Nanobody design against an archaeal Cupin 2 conserved barrel domain protein

The target was a Cupin 2 conserved barrel domain protein from Archaea: MEVVRFNEMEEFNTPEGIMKPLFVSEKIAVIYLKIPAGLKVEPHSHPRDGAMIVTKGRVKLNDVELKAYDFAYISANFEVGMECEEKAEAILISVNPGYKSLDELKSILRRFEK

The starting nanobody, numbered sequentially like the target, was: QVQLQQSGGGLVQAGGSLRLSCAASGRTSDIYYMGWFRQAPGKEREFVGGISWRSGSTTYADSVRGRFTISRDDAKATVYLQMNSLKPEDTAVYYCATRILDPKYNIFFMPGIWGQGTQVTVSS

Structure prediction before any mutation:
Amino acid sequence: MEVVRFNEMEEFNTPEGIMKPLFVSEKIAVIYLKIPAGLKVEPHSHPRDGAMIVTKGRVKLNDVELKAYDFAYISANFEVGMECEEKAEAILISVNPGYKSLDELKSILRRFEK
Amino acid sequence: QVQLQQSGGGLVQAGGSLRLSCAASGRTSDIYYMGWFRQAPGKEREFVGGISWRSGSTTYADSVRGRFTISRDDAKATVYLQMNSLKPEDTAVYYCATRILDPKYNIFFMPGIWGQGTQVTVSS
């Protein structure tokens, strides 16, 4: 059993808001997002599966609105965009992330931070 | 990889206009979206607007809608932020940032690269 303490985790400023990586294994990665008001992301696809659970506010994935605790599983190669009218928070899960550790994910995110 | 070089900015009186530029270089074929953000002293960085690399479709935060326009020069991999009817509350450091699709890593809505930042100061 591996436990992560949310308030101890490092935050990164990104174009899509604040990202807080929580957990990385070979099978999954878990990232917390704070999403700024007015963000819109054009539909695009990924070669591997992902998921989102909204934890606060509302997020629209394509034509579907998700509110707090709604869950979306996003299959590989499915085109998905995101719209967020007001500030929102969510947890993202990446299946088979391709990076091997939390430190590697942090290194990736640091390259994109200011 | 991709690098972003910002230019433009400066001091302008309220009601005036400025145009910011963000030029992408390197592996620009990986870019699919460009966003503009700003950060005023003592405040959180906030989204200003963005443009799809593929469609040219634009989005804007409510606070700038109707005053700011984003455009792209397809040939130069450059995005512009035209800021009109500027107000003192628009004073901030403005950042462009891009979103990259990298097939090696699976990070949904993965962040791109940030530009170096450009100061905009609007005097009353």
């Amino acid at each position: 059993m591996e436990v992560v303490r949310f308030n101890e985790m490092e935050e990164f400023n990104t174009p899509e808001g604040i990202m807080k990586p929580l957990f990385v294994s070979e099978k999954i990665a878990v990232i917390y997002l704070k999403i700024p008001a007015g963000l819109k992301v054009e539909p695009h696809s990924h070669p591997r599966d992902g998921a989102m659970i909204v934890t606060k506010g509302r997020v629209k994935l394509n034509d579907v609105e998700l509110k707090a605790y709604d869950f979306a599983y996003i299959s590989a190669n499915f085109e998905v965009g995101m719209e967020c009218e007001e500030k929102a928070e969510a947890i993202l899960i990446s299946v088979n992330p391709g990076y091997k550790s939390l430190d590697e994910l942090k290194s990736i995110l640091r390259r994109f931070e200011k | 990889q991709v690098q972003l070089q910002q230019s433009g900015g400066g001091l302008v009186q309220a009601g005036g206009s400025l145009r910011l530029s963000c030029a992408a270089s390197g592996r620009t074929s990986d870019i699919y979206y460009m966003g503009w953000f700003r950060q005023a002293p003592g405040k959180e960085r906030e989204f200003v607007g963005g443009i799809s690399w593929r469609s040219g479709s634009t989005t804007y935060a409510d606070s700038v809608r109707g005053r700011f326009t984003i455009s792209r020069d397809d040939a130069k991999a450059t995005v512009y932020l035209q800021m009109n009817s500027l107000k003192p509350e628009d004073t901030a450091v403005y950042y462009c940032a891009t979103r990259i699709l990298d097939p090696k890593y699976n990070i949904f809505f993965m962040p791109g690269i940030w530009g170096q930042g450009t100061q905009v100061t609007v005097s009353s």

All structures and binding outcomes here were computed, and none was checked by experiment.

Round 1 paired S55Y in CDR2 with R99K in CDR3, and predicted affinity fell. Binder R99 had rested against target E16 and V41, with a salt bridge to E16 and a hydrogen bond to H44, whereas binder S55 only grazed target E42. The variant could not be placed reliably, and neither swap could be blamed alone.

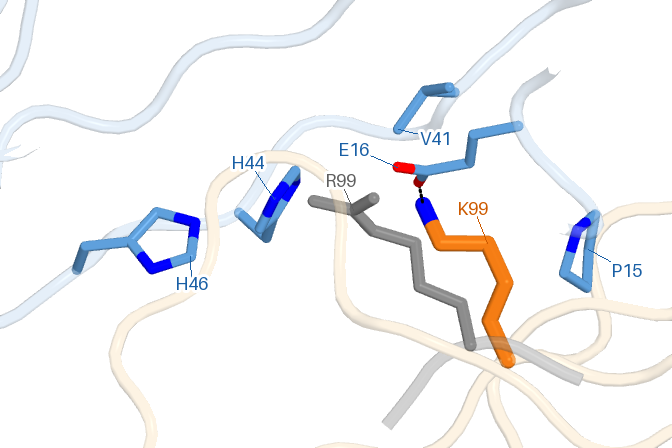
R99K is shown with target P15, E16, V41 and H44, with the old side chain gray, the new one orange and the target blue. Each close-up shows one of several predicted models, with close polar atoms joined by dashes; the text goes by what most predictions agree on, which may be fewer bonds.

Round 2 tried F108S in CDR3, for a predicted loss. The phenylalanine had lain against target H46, D49, G50 and I74. No dependable pose emerged with serine, which was probably too small to fill that space.

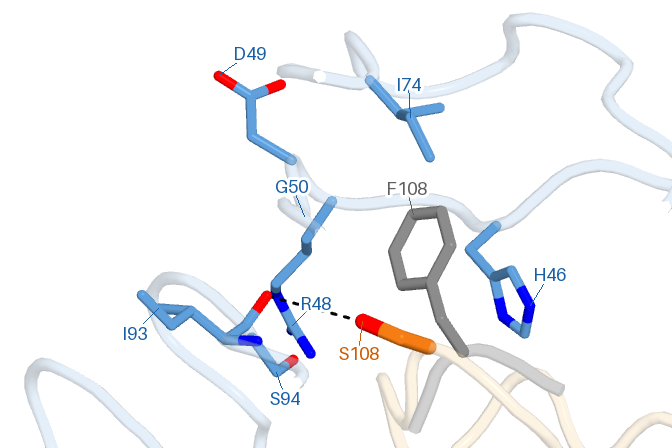
F108S is shown with target H46, D49, G50 and I74.

In round 3, the CDR3 swap Y105G was predicted to strengthen binding and gave a new lead. Tyrosine had touched target G98, Y99 and I108; glycine instead made a backbone-to-backbone hydrogen bond with target R48. The pose shifted: binder D102 gained a hydrogen bond to target Y99, and framework E44 a salt bridge to target K34, while binder R99 lost its bridge. Glycine's flexibility may have let the loop settle more favorably.

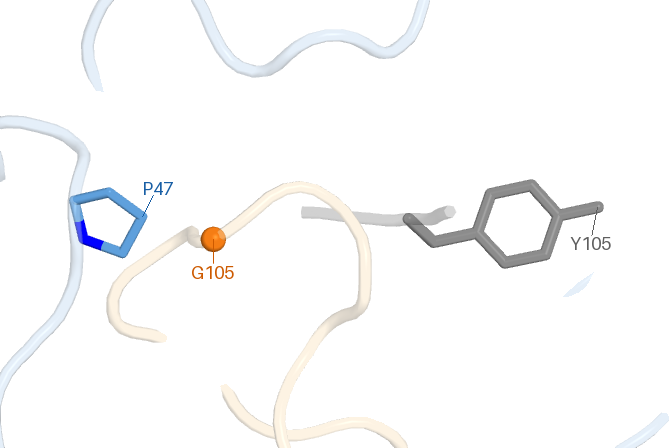
Y105G is shown near target P47, with the old binder laid onto the new pose.

Round 4 combined I107P and P111L in CDR3. Predicted affinity rose, and both were kept. Binder position 107 retained target H46 and G50 but traded A51 and L92 for D49, while position 111 retained target L109 and F112 and left T14. The pose moved again, restoring binder R99's salt bridge, breaking binder E44's and adding one from binder K104 to target E104. The credit could not be divided between the swaps.

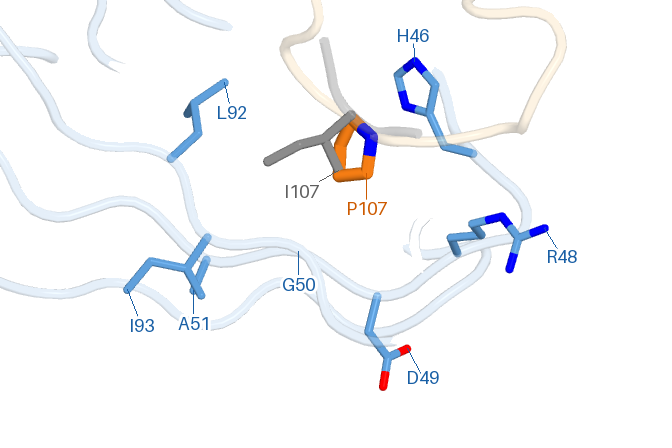
I107P is shown with target H46, D49, G50, A51 and L92.

Round 5 made F109V in CDR3, a predicted gain that was carried forward. The ring had contacted target M19, I31, L92, Y99 and L105, yet valine only brushed M19 and I31. Elsewhere, binder E44 regained its bridge to target K34 and met I18, though it also neared the like-charged E11. Less bulk may have eased the overall fit, but the local contacts did not explain the gain.

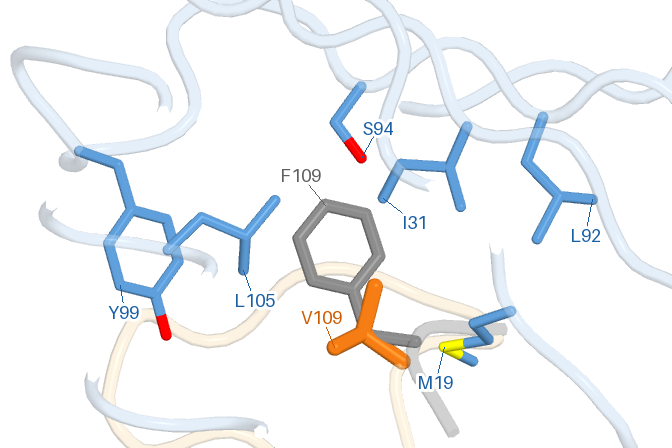
F109V is shown with target M19, I31, L92, Y99 and L105.

With L111A in CDR3 in round 6, predicted binding was weaker than for the current lead. Leucine had spanned target I108 and F112, both in a helix, and alanine reached only F112. It likely covered too little of this hydrophobic surface.

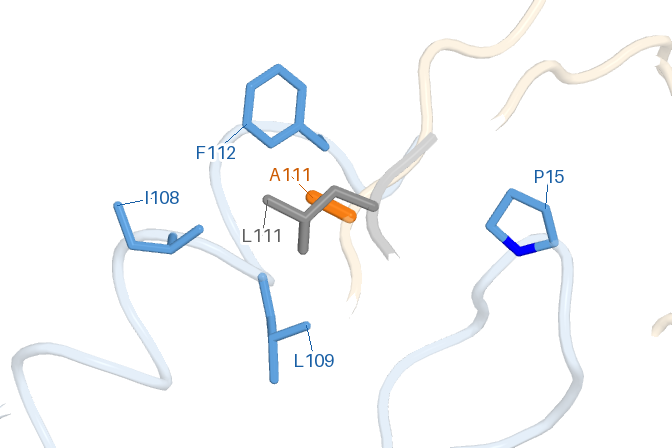
L111A is shown with target I108, L109 and F112.

Round 7 introduced N106Y in CDR3, and the predicted effect was negative. Asparagine had hydrogen-bonded to the backbone of target P97. Tyrosine gave that up, leaning on target I31, Y99 and L105 and bonding to H46 through its own backbone. A small, well-placed polar group apparently suited this spot better than added bulk.

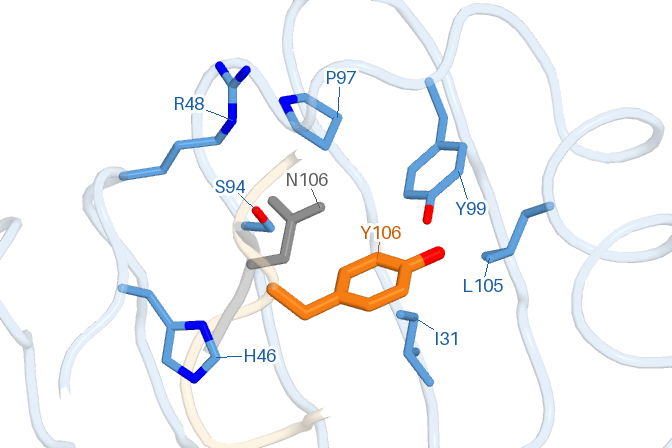
N106Y is shown with target I31, H46, P97, Y99 and L105.

Round 8, K104D in CDR3, brought a large predicted loss. Lysine had lain along target G98 and Y99 and hydrogen-bonded to the G98 backbone. Aspartate kept only the bond from its own backbone to target R48, and binder D102 and N106 lost contacts with target Y99 and P97. A short, acidic side chain presumably could replace neither lysine's reach nor its hydrogen-bond donor.

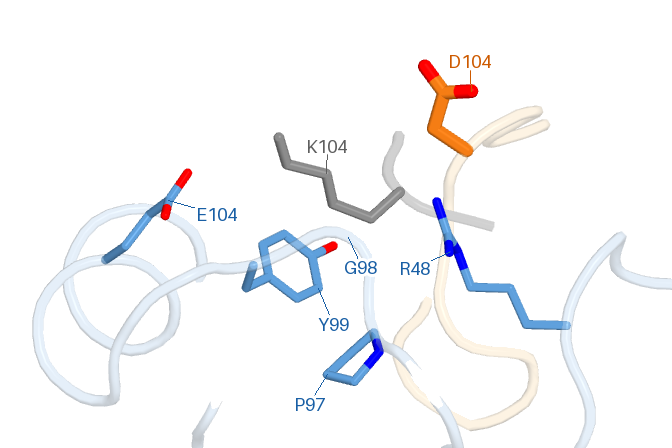
K104D is shown with target R48, G98, Y99 and E104.

Round 9 joined T59K in CDR2 with F108M in CDR3, and predicted affinity fell sharply. Binder position 59 kept target K40 and added G38, while position 108 kept target L92 and added M52, V80 and M82. However, framework E44 and R45 came away from target I18 and N13. Placing a positive charge beside target K40 may have hurt, though neither swap was tested alone.

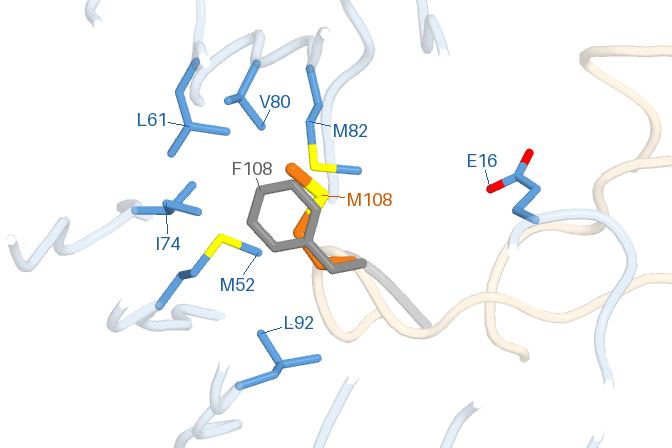
F108M is shown with target M52, V80, M82 and L92.

In round 10, G105L and P107L in CDR3 were predicted to weaken binding greatly. Glycine had skimmed target H46, P47 and R48, and proline had sat against H46 and R48. The variant had no trustworthy pose. Two leucines may have crowded the site or altered a loop shape that glycine and proline supported.

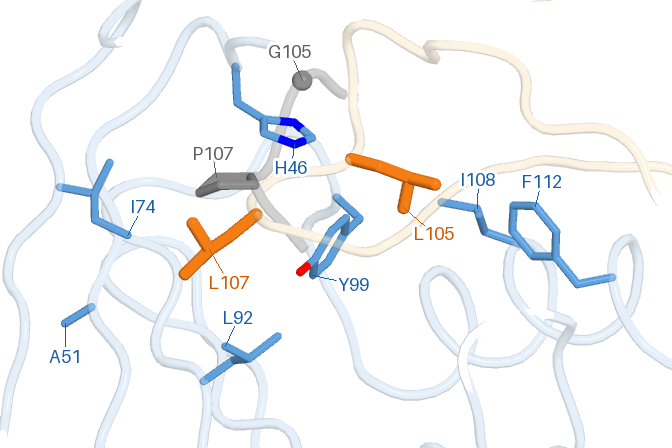
P107L and G105L are shown with target H46, A51, L92, Y99 and I108.

Round 11 tested L111V in CDR3, and predicted binding was weaker. Valine held target F112 but lost I108, and framework W114 lost its hydrogen bond to the target F112 backbone. Like alanine, valine seemed too short to span both residues.

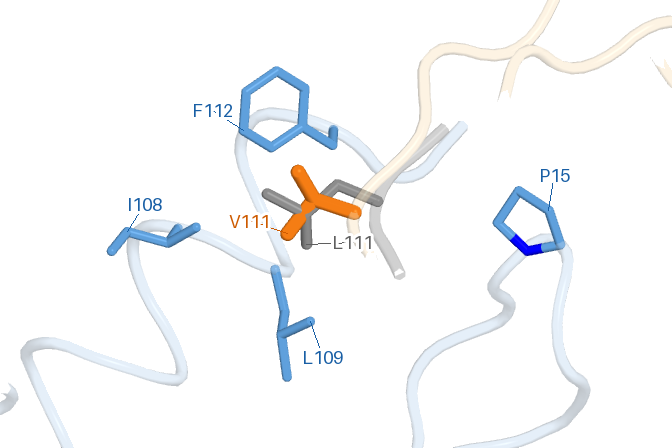
L111V is shown with target I108, L109 and F112.

Round 12 tried L111I at the same position, with a negative predicted effect. Isoleucine touched target I108 and F112 just as leucine had, so the contacts offered no explanation. Its branch lies nearer the backbone, which may have fitted less comfortably.

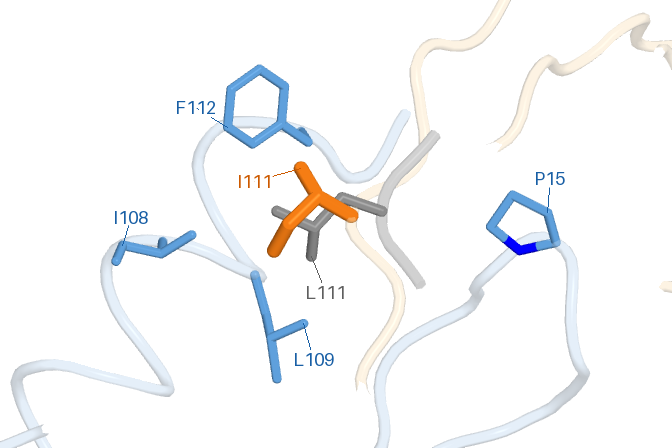
L111I is shown with target I108, L109 and F112.

Round 13 combined S57L in CDR2 with F108I in CDR3, and the predicted loss was large. Binder position 57 hardly reached target E42 with either side chain. Isoleucine at 108 kept target L92 and added A29, I31, I93 and S94. These broader contacts did not account for the result or show which swap caused it.

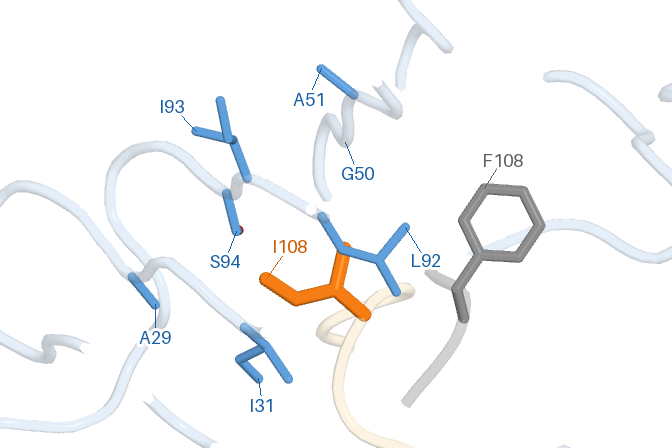
F108I is shown with target A29, I31, L92, I93 and S94.

After R99K and L111S in CDR3 in round 14, predicted binding was much weaker. Lysine formed a salt bridge with target E16 but gave up arginine's contacts with P15 and V41. Serine lost target I108 and scarcely met F112, and framework contacts with target I18 and N13 also went. Losing the leucine plausibly contributed, as in the single swaps, but the share due to R99K was unknown.

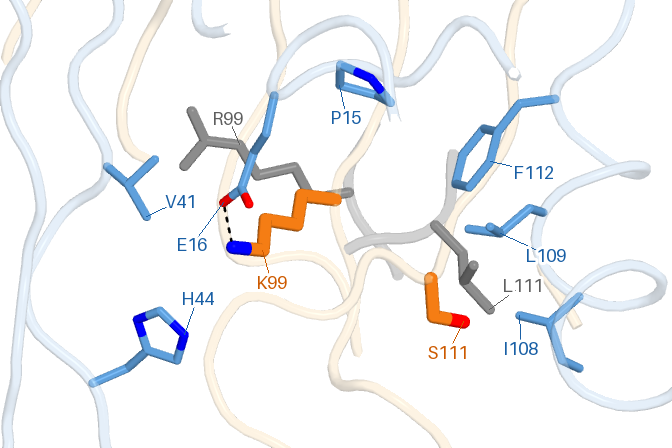
R99K and L111S are shown with target P15, E16, V41, I108 and F112.

Round 15, F108Q in CDR3, left predicted affinity about the same, and the current lead stayed. Glutamine kept target L92, added S94 and hydrogen-bonded to the A51 backbone. An aromatic ring thus seemed dispensable, perhaps because a fairly long polar side chain could compensate with a hydrogen bond.

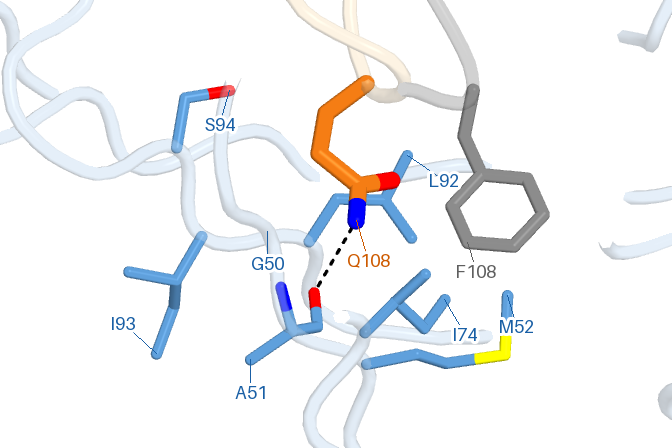
F108Q is shown with target A51, L92 and S94.

Round 16 made L101S in CDR3. The predicted effect was positive, and the swap was kept. Leucine had only grazed target H44 and H46, and serine made no lasting contact. Removing a poorly buried hydrophobic group may have helped, though the contacts gave no clear reason.

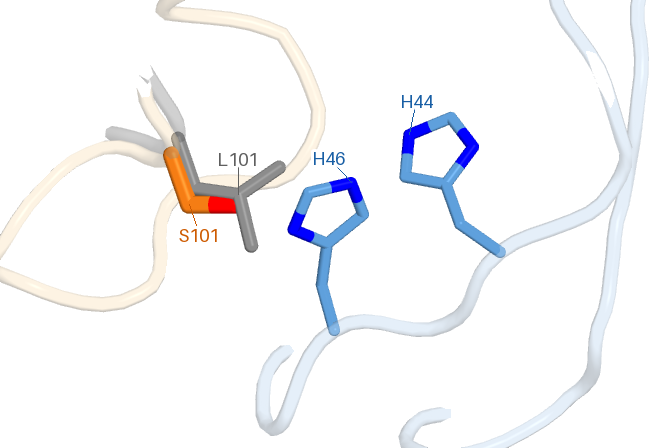
L101S is shown with target H44 and H46.

The best design overall carried L101S, Y105G, I107P, F109V and P111L, and its predicted binding was much stronger than at the start, with a confidently modelled interface: QVQLQQSGGGLVQAGGSLRLSCAASGRTSDIYYMGWFRQAPGKEREFVGGISWRSGSTTYADSVRGRFTISRDDAKATVYLQMNSLKPEDTAVYYCATRISDPKGNPFVMLGIWGQGTQVTVSS

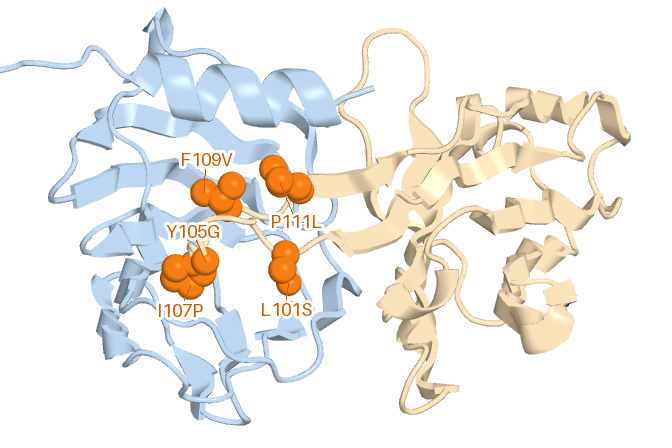
The final complex is shown with the target pale blue, the binder pale orange and the side chains that differ from the start as orange spheres.

The predictions favored an interface carried largely by CDR3. Single swaps supported lysine at binder position 104, lying along target G98 and Y99 and bridging to E104; asparagine at 106, hydrogen-bonding to target S94 and the P97 backbone; and leucine at 111, covering target I108 and F112. Binder position 108 suited phenylalanine or glutamine against the target strand around L92. Around these, binder R99 met target P15 and V41, CDR2 serines bonded to target E42, framework E44 paired with target K34 and K87, and framework F37, F47 and W114 added aromatic packing, though none of these was tested alone.

The predictions also favored compact residues in the binder loop: S101, G105, V109 and, introduced only in a pair, P107. They disfavored aspartate at 104, tyrosine at 106, serine at 108, leucines together at 105 and 107, and shorter or beta-branched residues at 111. Touching more of the target was not in itself a sign of stronger predicted binding.